Editing an antibody Fv against actinorhodin polyketide synthase

The target is actinorhodin polyketide synthase from Actinomycetes, possibly a single domain of it: MRLDELIAILRRCAGADEDVVLDDTIVDTDFESLGYDSIALLEVTSDIERSQHIELGDDAIKVTTTPREVLALVAERGA

The starting Fv, numbered sequentially along each chain, is: VH: QVQLQQSGAELMNPGASVKISCKSTGYSFTDSEFEWVKQRPGHGLEWMGEIFPSNGNTNHNEKFKGKAIFTADASSNTAYMELSSLTSEDSAVYYCARDSEETPIVMAYWGQGTLVTVSA VL: DVLMTQTPLSLPVSLGDQASISCRSSQTGNILLLALLLEWYLQKPGQSPKLLIYKASNRASGVPDRVSGSGSGTDFTLKISRVEAEDLGVYYCFQFVKLPGTFGGGTKLEIK

Folding the sequences together gives this model.
Amino acid sequence: MRLDELIAILRRCAGADEDVVLDDTIVDTDFESLGYDSIALLEVTSDIERSQHIELGDDAIKVTTTPREVLALVAERGA
Amino acid sequence: QVQLQQSGAELMNPGASVKISCKSTGYSFTDSEFEWVKQRPGHGLEWMGEIFPSNGNTNHNEKFKGKAIFTADASSNTAYMELSSLTSEDSAVYYCARDSEETPIVMAYWGQGTLVTVSA
Amino acid sequence: DVLMTQTPLSLPVSLGDQASISCRSSQTGNILLLALLLEWYLQKPGQSPKLLIYKASNRASGVPDRVSGSGSGTDFTLKISRVEAEDLGVYYCFQFVKLPGTFGGGTKLEIK
């Protein structure tokens, strides 16, 4: 999964604060700081699983997780 | 300003194949998936499957696995659905739809539909 | 597959009446996500379906205030407070929590 794909998912899932620009500069900013709560991350997780044909589970992505960590997790699970 | 323009009506013989197009304008072609929906005359809506243009991945309703093939062509901003081994049960209106980029909506934008009629 | 059961199948009304349409999911588990991915569509005769409600209760752009969605868990309701001629057609609920996405069987809102 590329960062631009993850950013597209984040944009269509409710959660980002209105002051936050979702572009490639967010790669090391945790989801809580971007405005995502645990419920919004269920939606993000579901979209990633569906689009990337992988299994993550409800606990894989947390409010303390970063986009960089998600990309690494998807790469690990997508072999 | 998002628009989905589908190809025109098709009259087909049993056993043939048909390819339906869905051209997307006013929206990034690769930013969201295309959904395909079937509606037989006098029946409800049935989700057939989807394609993610960003990576080419597809998901199928199991009922349509082997019946429908989804593809996408970024150079023409067009998604396609090919139906094979047509029978009278494939006679229906077929819709393409897309989600919204900014809200978690599965089918925000709809094509006008493509009527496929398979002769008995 | 998740079964979406709509009631009634047909809802005859007079203009100005209140209408209420029920949608019940057979899903167990992930019920918080179900509300996030539950949608309502209206299909008028001869037209493509049109999104009315997303996330169970949010109105799509251009949908009048008289149309509202509510519900939680596995039970959802679409209400129209004063039916107008433009509200006539077939209403579908839709879930995409589990593959395949599934529609309800539809509710035809029609004049008595």
């Amino acid at each position: 999964m590329r960062l631009d794909e993850l950013i597209a998912i984040l944009r269509r899932c409710a959660g980002a604060d209105e002051d936050v620009v979702l572009d490639d500069t967010i790669v090391d900013t945790d989801f809580e700081s971007l405005g995502y709560d645990s419920i919004a991350l269920l939606e993000v997780t579901s979209d990633i699983e569906r689009s990337q044909h992988i299994e993550l589970g409800d606990d894989a992505i947390k409010v303390t997780t970063t986009p960089r960590e998600v990309l690494a997790l998807v790469a690990e699970r997508g072999a | 300003q998002v628009q989905l323009q589908q190809s025109g009506a098709e009259l087909m013989n049993p056993g043939a194949s048909v390819k339906i197009s869905c051209k997307s304008t006013g929206y990034s072609f690769t930013d969201s998936e295309f959904e395909w929906v079937k509606q037989r005359p006098g029946h409800g809506l049935e989700w057939m499957g989807e394609i993610f243009p960003s990576n080419g991945n597809t998901n199928h309703n199991e009922k349509f696995k082997g019946k429908a093939i989804f593809t996408a062509d970024a150079s023409s901003n067009t998604a396609y659905m090919e139906l094979s081994s047509l029978t009278s049960e494939d006679s229906a209106v077929y819709y393409c739809a897309r989600d919204s980029e900014e809200t978690p909506i599965v089918m925000a934008y709809w094509g006008q539909g493509t009527l496929v009629t398979v002769s008995a | 597959d998740v079964l979406m059961t709509q009631t009634p199948l047909s809802l005859p009304v007079s203009l100005g009446d209140q209408a209420s349409i029920s949608c019940r999911s057979s899903q167990t588990g992930n019920i918080l996500l179900l509300a996030l991915l539950l949608e309502w569509y209206l299909q008028k005769p001869g037209q493509s379906p049109k999104l009315l409600i997303y996330k169970a209760s949010n109105r799509a752009s251009g949908v009048p205030d008289r149309v509202s969605g509510s519900g939680s868990g596995t039970d959802f309701t679409l209400k129209i407070s004063r039916v107008e001629a433009e509200d006539l057609g077939v209403y579908y609920c839709f879930q995409f929590v589990k593959l395949p996405g599934t529609f309800g069987g539809g509710t035809k809102l029609e004049i008595k």

All structures and changes in binding described here are computed predictions, not laboratory measurements.

Once VH D31->Y is introduced in CDR-H1, the predicted interaction with the target strengthens. The aspartate offers only a backbone hydrogen bond to target R12. Tyrosine keeps that bond, lies against target D4, E5 and A8, and hydrogen bonds to D4. A neutral ring probably suits this acidic stretch of helix better than a short carboxylate does. The edit is carried forward.

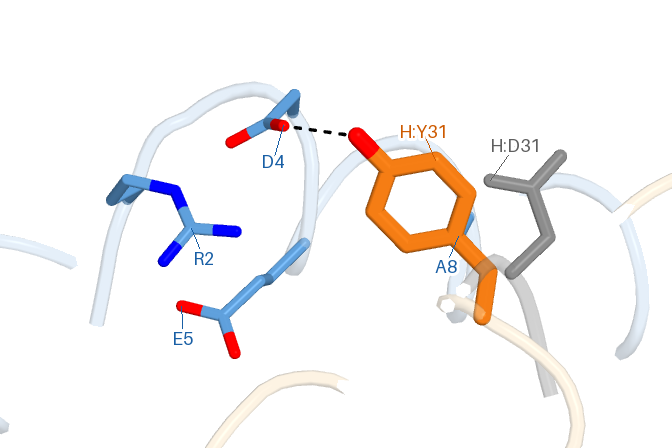
VH D31->Y is shown with target R2, D4, E5 and A8, the old side chain in gray, the new one in orange and the target residues in blue. These views use one predicted model apiece and draw its polar contacts as dashes; a bond that most other predictions lack is treated as absent in the text.

The next round tries VH E33->F, which is predicted to bind better than the best design so far. The glutamate forms salt bridges with target R12 and R50, but also sits near the like charge of target D47. Phenylalanine rests against target R50 and S51, and VH E35 takes up a salt bridge to R50, while VH F52 and VL L99 lose contact with that arginine. The gain may come from relieving repulsion while another acid pairs with R50. The edit stays.

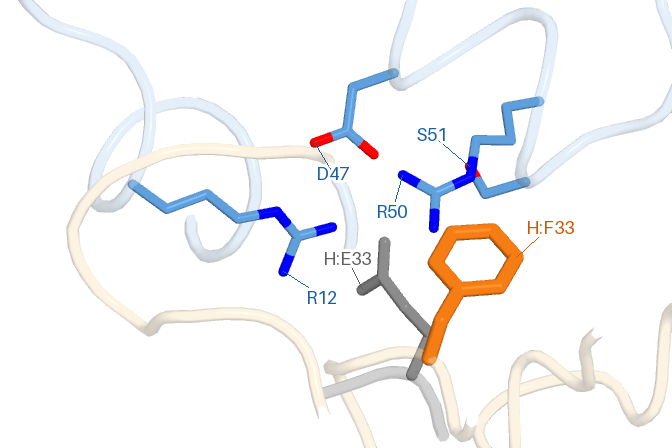
VH E33->F is shown with target R12, D47, R50 and S51.

In CDR-H3, VH P104->R has a favorable computed effect on binding. Proline leans on target R12 and E43. Arginine lies along target E43 and D47, forms a salt bridge with D47 and makes a main-chain hydrogen bond to the backbone of target R12. Charge pairing and a backbone freed from the proline ring plausibly outweigh the nearby positive charge of target R50. This edit is also kept.

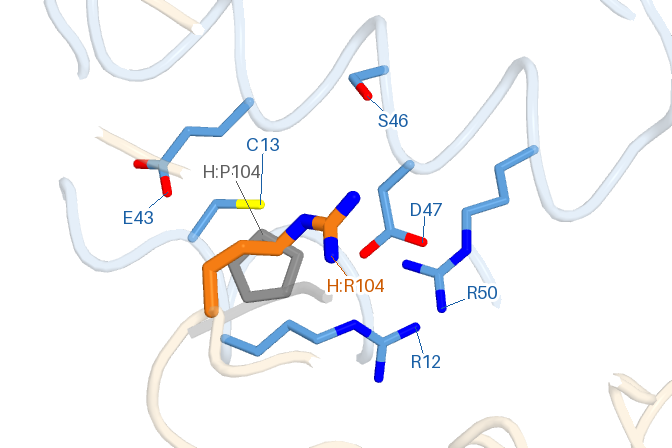
VH P104->R is shown with target R12, C13, E43, S46, D47 and R50.

The VL I31->E variant's predicted affinity is essentially maintained. Neither side chain at this CDR-L1 position makes a lasting contact with the target, so the new charge seems to have nothing to act on. Nearby VL L33 picks up target S46 without evident benefit, and the design keeps its isoleucine.

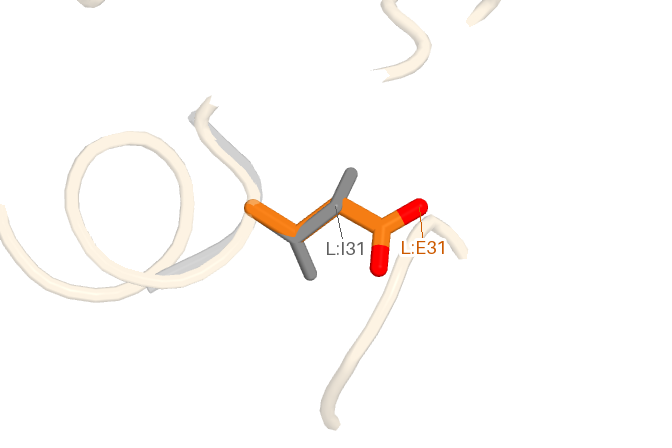
VL I31->E is shown, with no target residue near enough to draw.

When VH P53->V and VL V97->A go in together, the modelled interaction strengthens. Neither position, in CDR-H2 and CDR-L3 respectively, holds a steady contact before or after. Elsewhere, VL L32 now meets target L42 and VL L33 meets target S46, while VH E50 stops pressing against target R50 but keeps its salt bridge. The loops may settle differently, though the contacts do not establish a cause and neither edit can be credited alone. Both are carried forward.

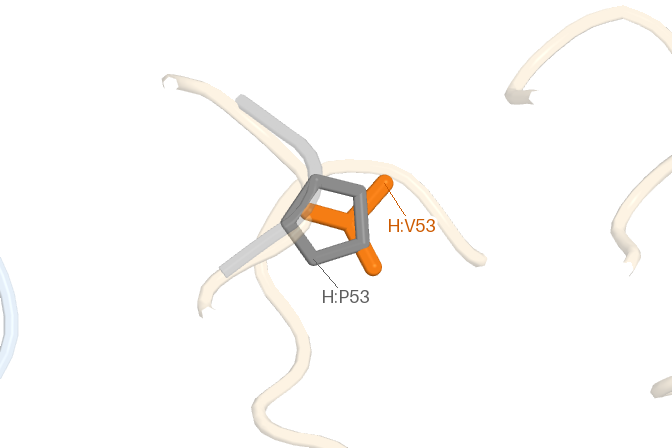
VH P53->V is shown, with no target residue near enough to draw.

Against the best design so far, VH Y31->K is predicted to bind worse. Lysine still covers target D4, E5 and A8 and keeps the backbone bond to target R12. It trades the hydrogen bond with D4 for a salt bridge, but brings its charge close to target R2. With both aspartate and lysine behind tyrosine, this patch of mixed charge appears to prefer a broad, neutral side chain. Tyrosine stays.

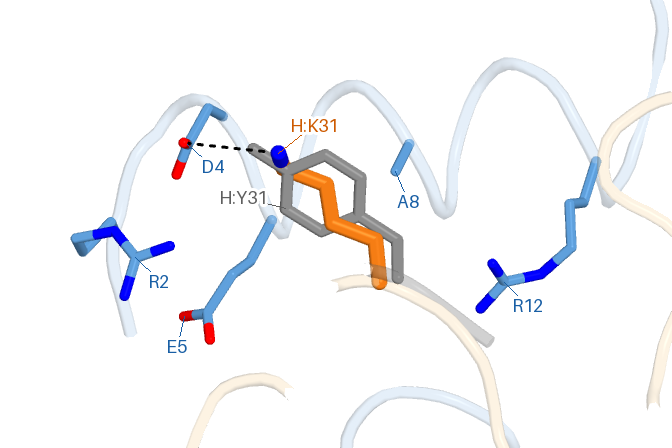
VH Y31->K is shown with target R2, D4, E5, A8 and R12.

The computed effect of VH D99->Y, in CDR-H3, is strongly unfavorable for binding. The aspartate forms a salt bridge with target R12, whereas tyrosine merely rests against it. VH R104 also loses its backbone bond to that arginine, along with its packing and salt bridge with target D47. The bulky ring probably both removes a valuable charge pair and displaces the loop, and the edit is dropped.

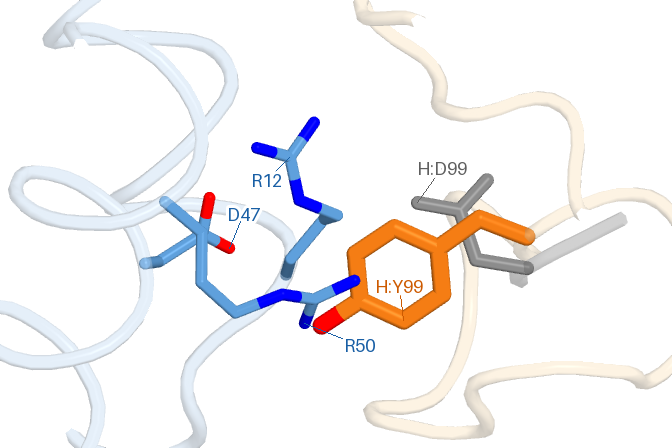
VH D99->Y is shown with target R12, D47 and R50.

With VL K55->N in CDR-L2, expected affinity holds about level. The lysine's salt bridge with target E43 becomes a hydrogen bond from asparagine, and VH R104 gains contact with target C13. A neutral polar partner seems to serve E43 about as well as a charged one. Lysine remains in the design.

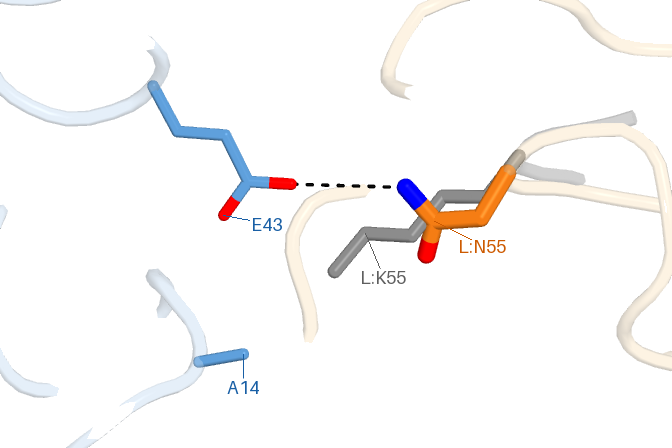
VL K55->N is shown with target A14 and E43.

Once VH F52->L is made in CDR-H2, the predicted interaction weakens sharply. Both side chains contact target S51, so the local contacts alone do not explain the loss. The visible change is at VH Y31, which leaves target D4, meets target I9 and hydrogen bonds to target S51 and Q52. VH S54 also loses its bond to target R2. The phenyl ring may brace CDR-H1 and CDR-H2 in a way the smaller leucine cannot, and it is retained.

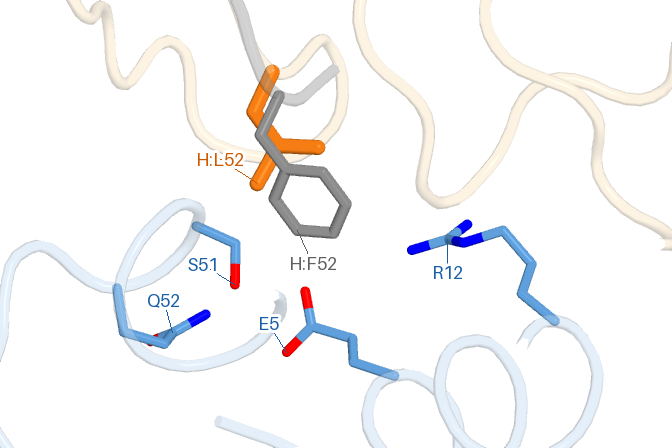
VH F52->L is shown with target E5, R12, S51 and Q52.

In the next round, VH F33->Y is predicted to be roughly equivalent to the best design so far. Tyrosine keeps the contacts with target R50 and S51, reaches target R12 and D47, and hydrogen bonds to the D47 side chain and the backbones of D47 and S51. VH E50 also closes against target R50, and VH R104 bonds to the backbone of target E43. The added bonds may only repay the cost of stripping water from the hydroxyl. Phenylalanine stays.

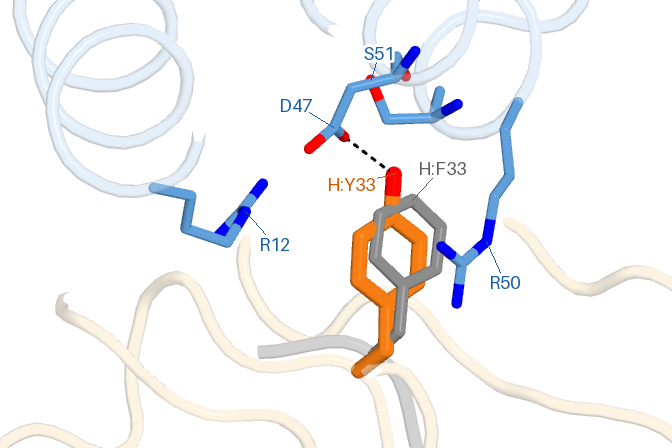
VH F33->Y is shown with target R12, D47, R50 and S51.

VH N59->Y, in CDR-H2, is unfavorable for modelled binding. Asparagine hydrogen bonds to the backbone of target R50 and to target H53, while tyrosine loses these bonds and only grazes H53. The short amide seems to fit a spacing that the long, rigid ring cannot match, and the edit is set aside.

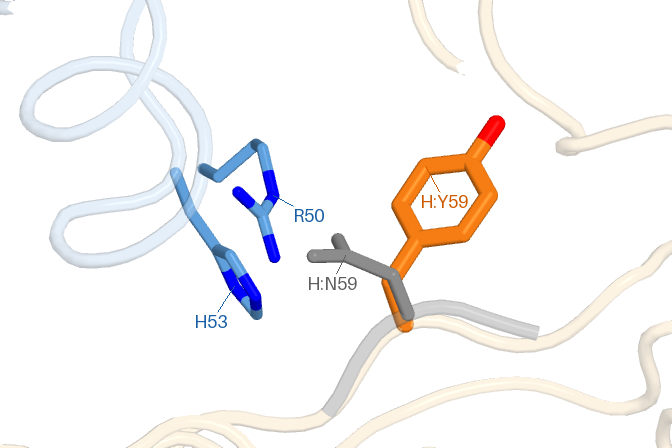
VH N59->Y is shown with target R50 and H53.

The VH F33->L variant's predicted affinity decreases. Leucine contacts target R12 instead of R50 and S51, and VH F52 and VL L99 return to target R50. The salt bridges from VH E35 to target R50 and from VH D99 to target R12 both disappear, as does the bond from VH S54 to target R2. The cost probably lies in disturbing the neighboring charge pairs. The edit is not kept.

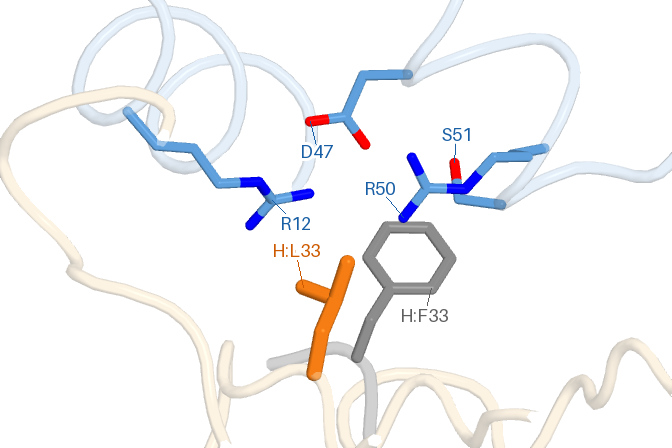
VH F33->L is shown with target R12, D47, R50 and S51.

After VH S100->R is introduced in CDR-H3, the computed interaction persists much as before. Serine and arginine alike only brush target R12, which suggests that this side chain lies too far out for its size or charge to matter much. Serine remains.

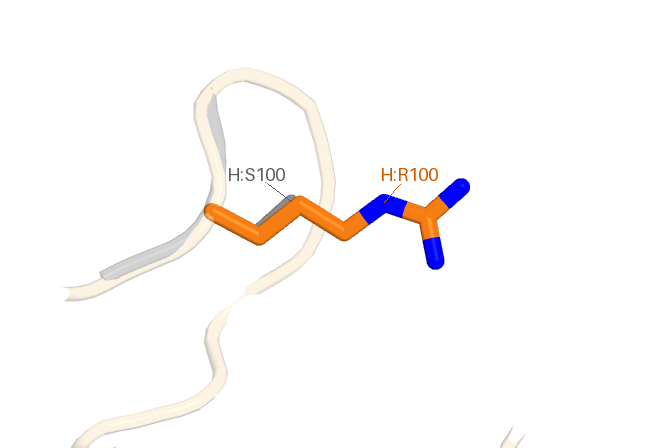
VH S100->R is shown, with no target residue near enough to draw.

The paired CDR-H2 edits VH E50->D and VH N57->T give predicted binding on a par with the best design so far. The shorter acid still forms a salt bridge with target R50. Threonine preserves the asparagine's bond to the backbone of target S51 and its contact with target H53, and also nestles against S51 and Q52, but VH T58 loses its backbone bond to H53. Each edit may be neutral, or their effects may cancel. Neither is adopted.

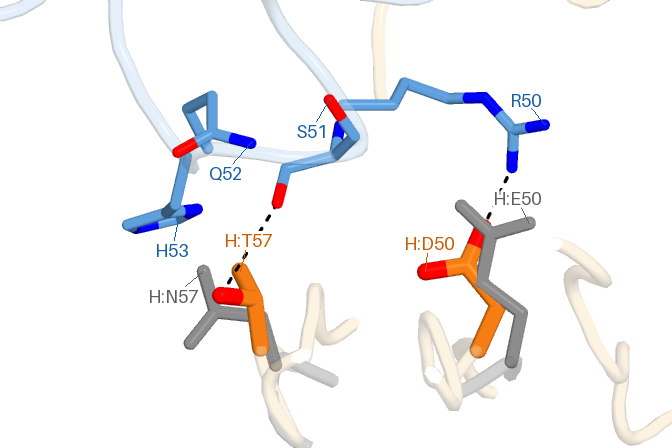
VH E50->D and VH N57->T are shown with target R50, S51, Q52 and H53.

In CDR-L1, VL L36->V is about neutral for predicted binding. Leucine spans target I39, L42 and E43, whereas valine reaches only E43, and VL L32 lets go of target L42 as well. Since these losses cost so little, this hydrophobic patch probably plays a supporting part. Leucine is kept.

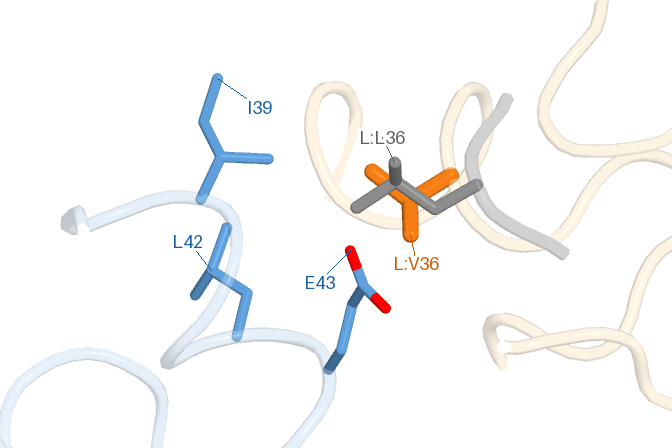
VL L36->V is shown with target I39, L42 and E43.

The VH F33->I variant's expected affinity is about unchanged. Like leucine, isoleucine contacts target R12 rather than R50 and S51, with VH F52 returning to target R50 and VH S54 losing target R2. Here, however, the salt bridges from VH E35 and VH D99 survive. Phenylalanine, tyrosine and isoleucine all allow both bridges, while glutamate and leucine do not, so preserving them seems to matter more than having a ring. The edit is not adopted.

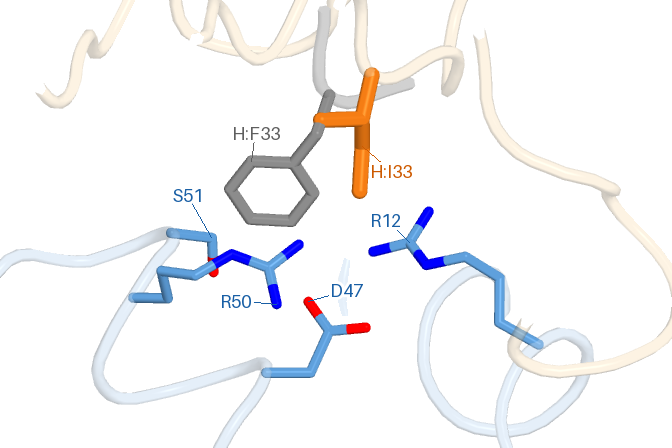
VH F33->I is shown with target R12, D47, R50 and S51.

The best design overall carries VH D31->Y, E33->F, P53->V and P104->R, together with VL V97->A. It is predicted to bind far better than the starting Fv, and its interface is modelled with confidence.

Its sequence is: VH: QVQLQQSGAELMNPGASVKISCKSTGYSFTYSFFEWVKQRPGHGLEWMGEIFVSNGNTNHNEKFKGKAIFTADASSNTAYMELSSLTSEDSAVYYCARDSEETRIVMAYWGQGTLVTVSA VL: DVLMTQTPLSLPVSLGDQASISCRSSQTGNILLLALLLEWYLQKPGQSPKLLIYKASNRASGVPDRVSGSGSGTDFTLKISRVEAEDLGVYYCFQFAKLPGTFGGGTKLEIK

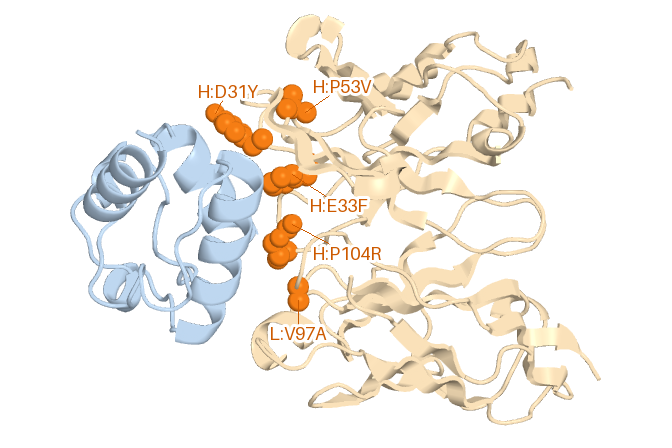
The whole final complex is shown with the target in pale blue, the binder in pale orange and the side chains that differ from the start as orange spheres.

The predictions favor a binder that meets target R12 and R50 with acids, supplied by VH D99 for the former and VH E35 and E50 for the latter. Beside them, VH position 33 does best with an uncharged side chain that leaves those pairs intact, whether phenylalanine, tyrosine or isoleucine. They also favor tyrosine at VH 31 over target D4, E5 and A8, arginine at VH 104 beside target E43 and D47, phenylalanine at VH 52 against target S51, and a small hydrogen-bonding amide at VH 59 for target R50 and H53. VH V53 and VL A97 are favored as a pair, apparently indirectly. The light-chain contacts around target I39, L42 and E43 look more forgiving, accepting a smaller hydrophobe at VL 36 or a neutral amide at VL 55.

The changes most clearly to avoid, on these predictions, are replacing the acid at VH 99 with a bulky ring and shrinking the ring at VH 52 to leucine. Aspartate or lysine at VH 31, glutamate or leucine at VH 33, and tyrosine at VH 59 are also disfavored.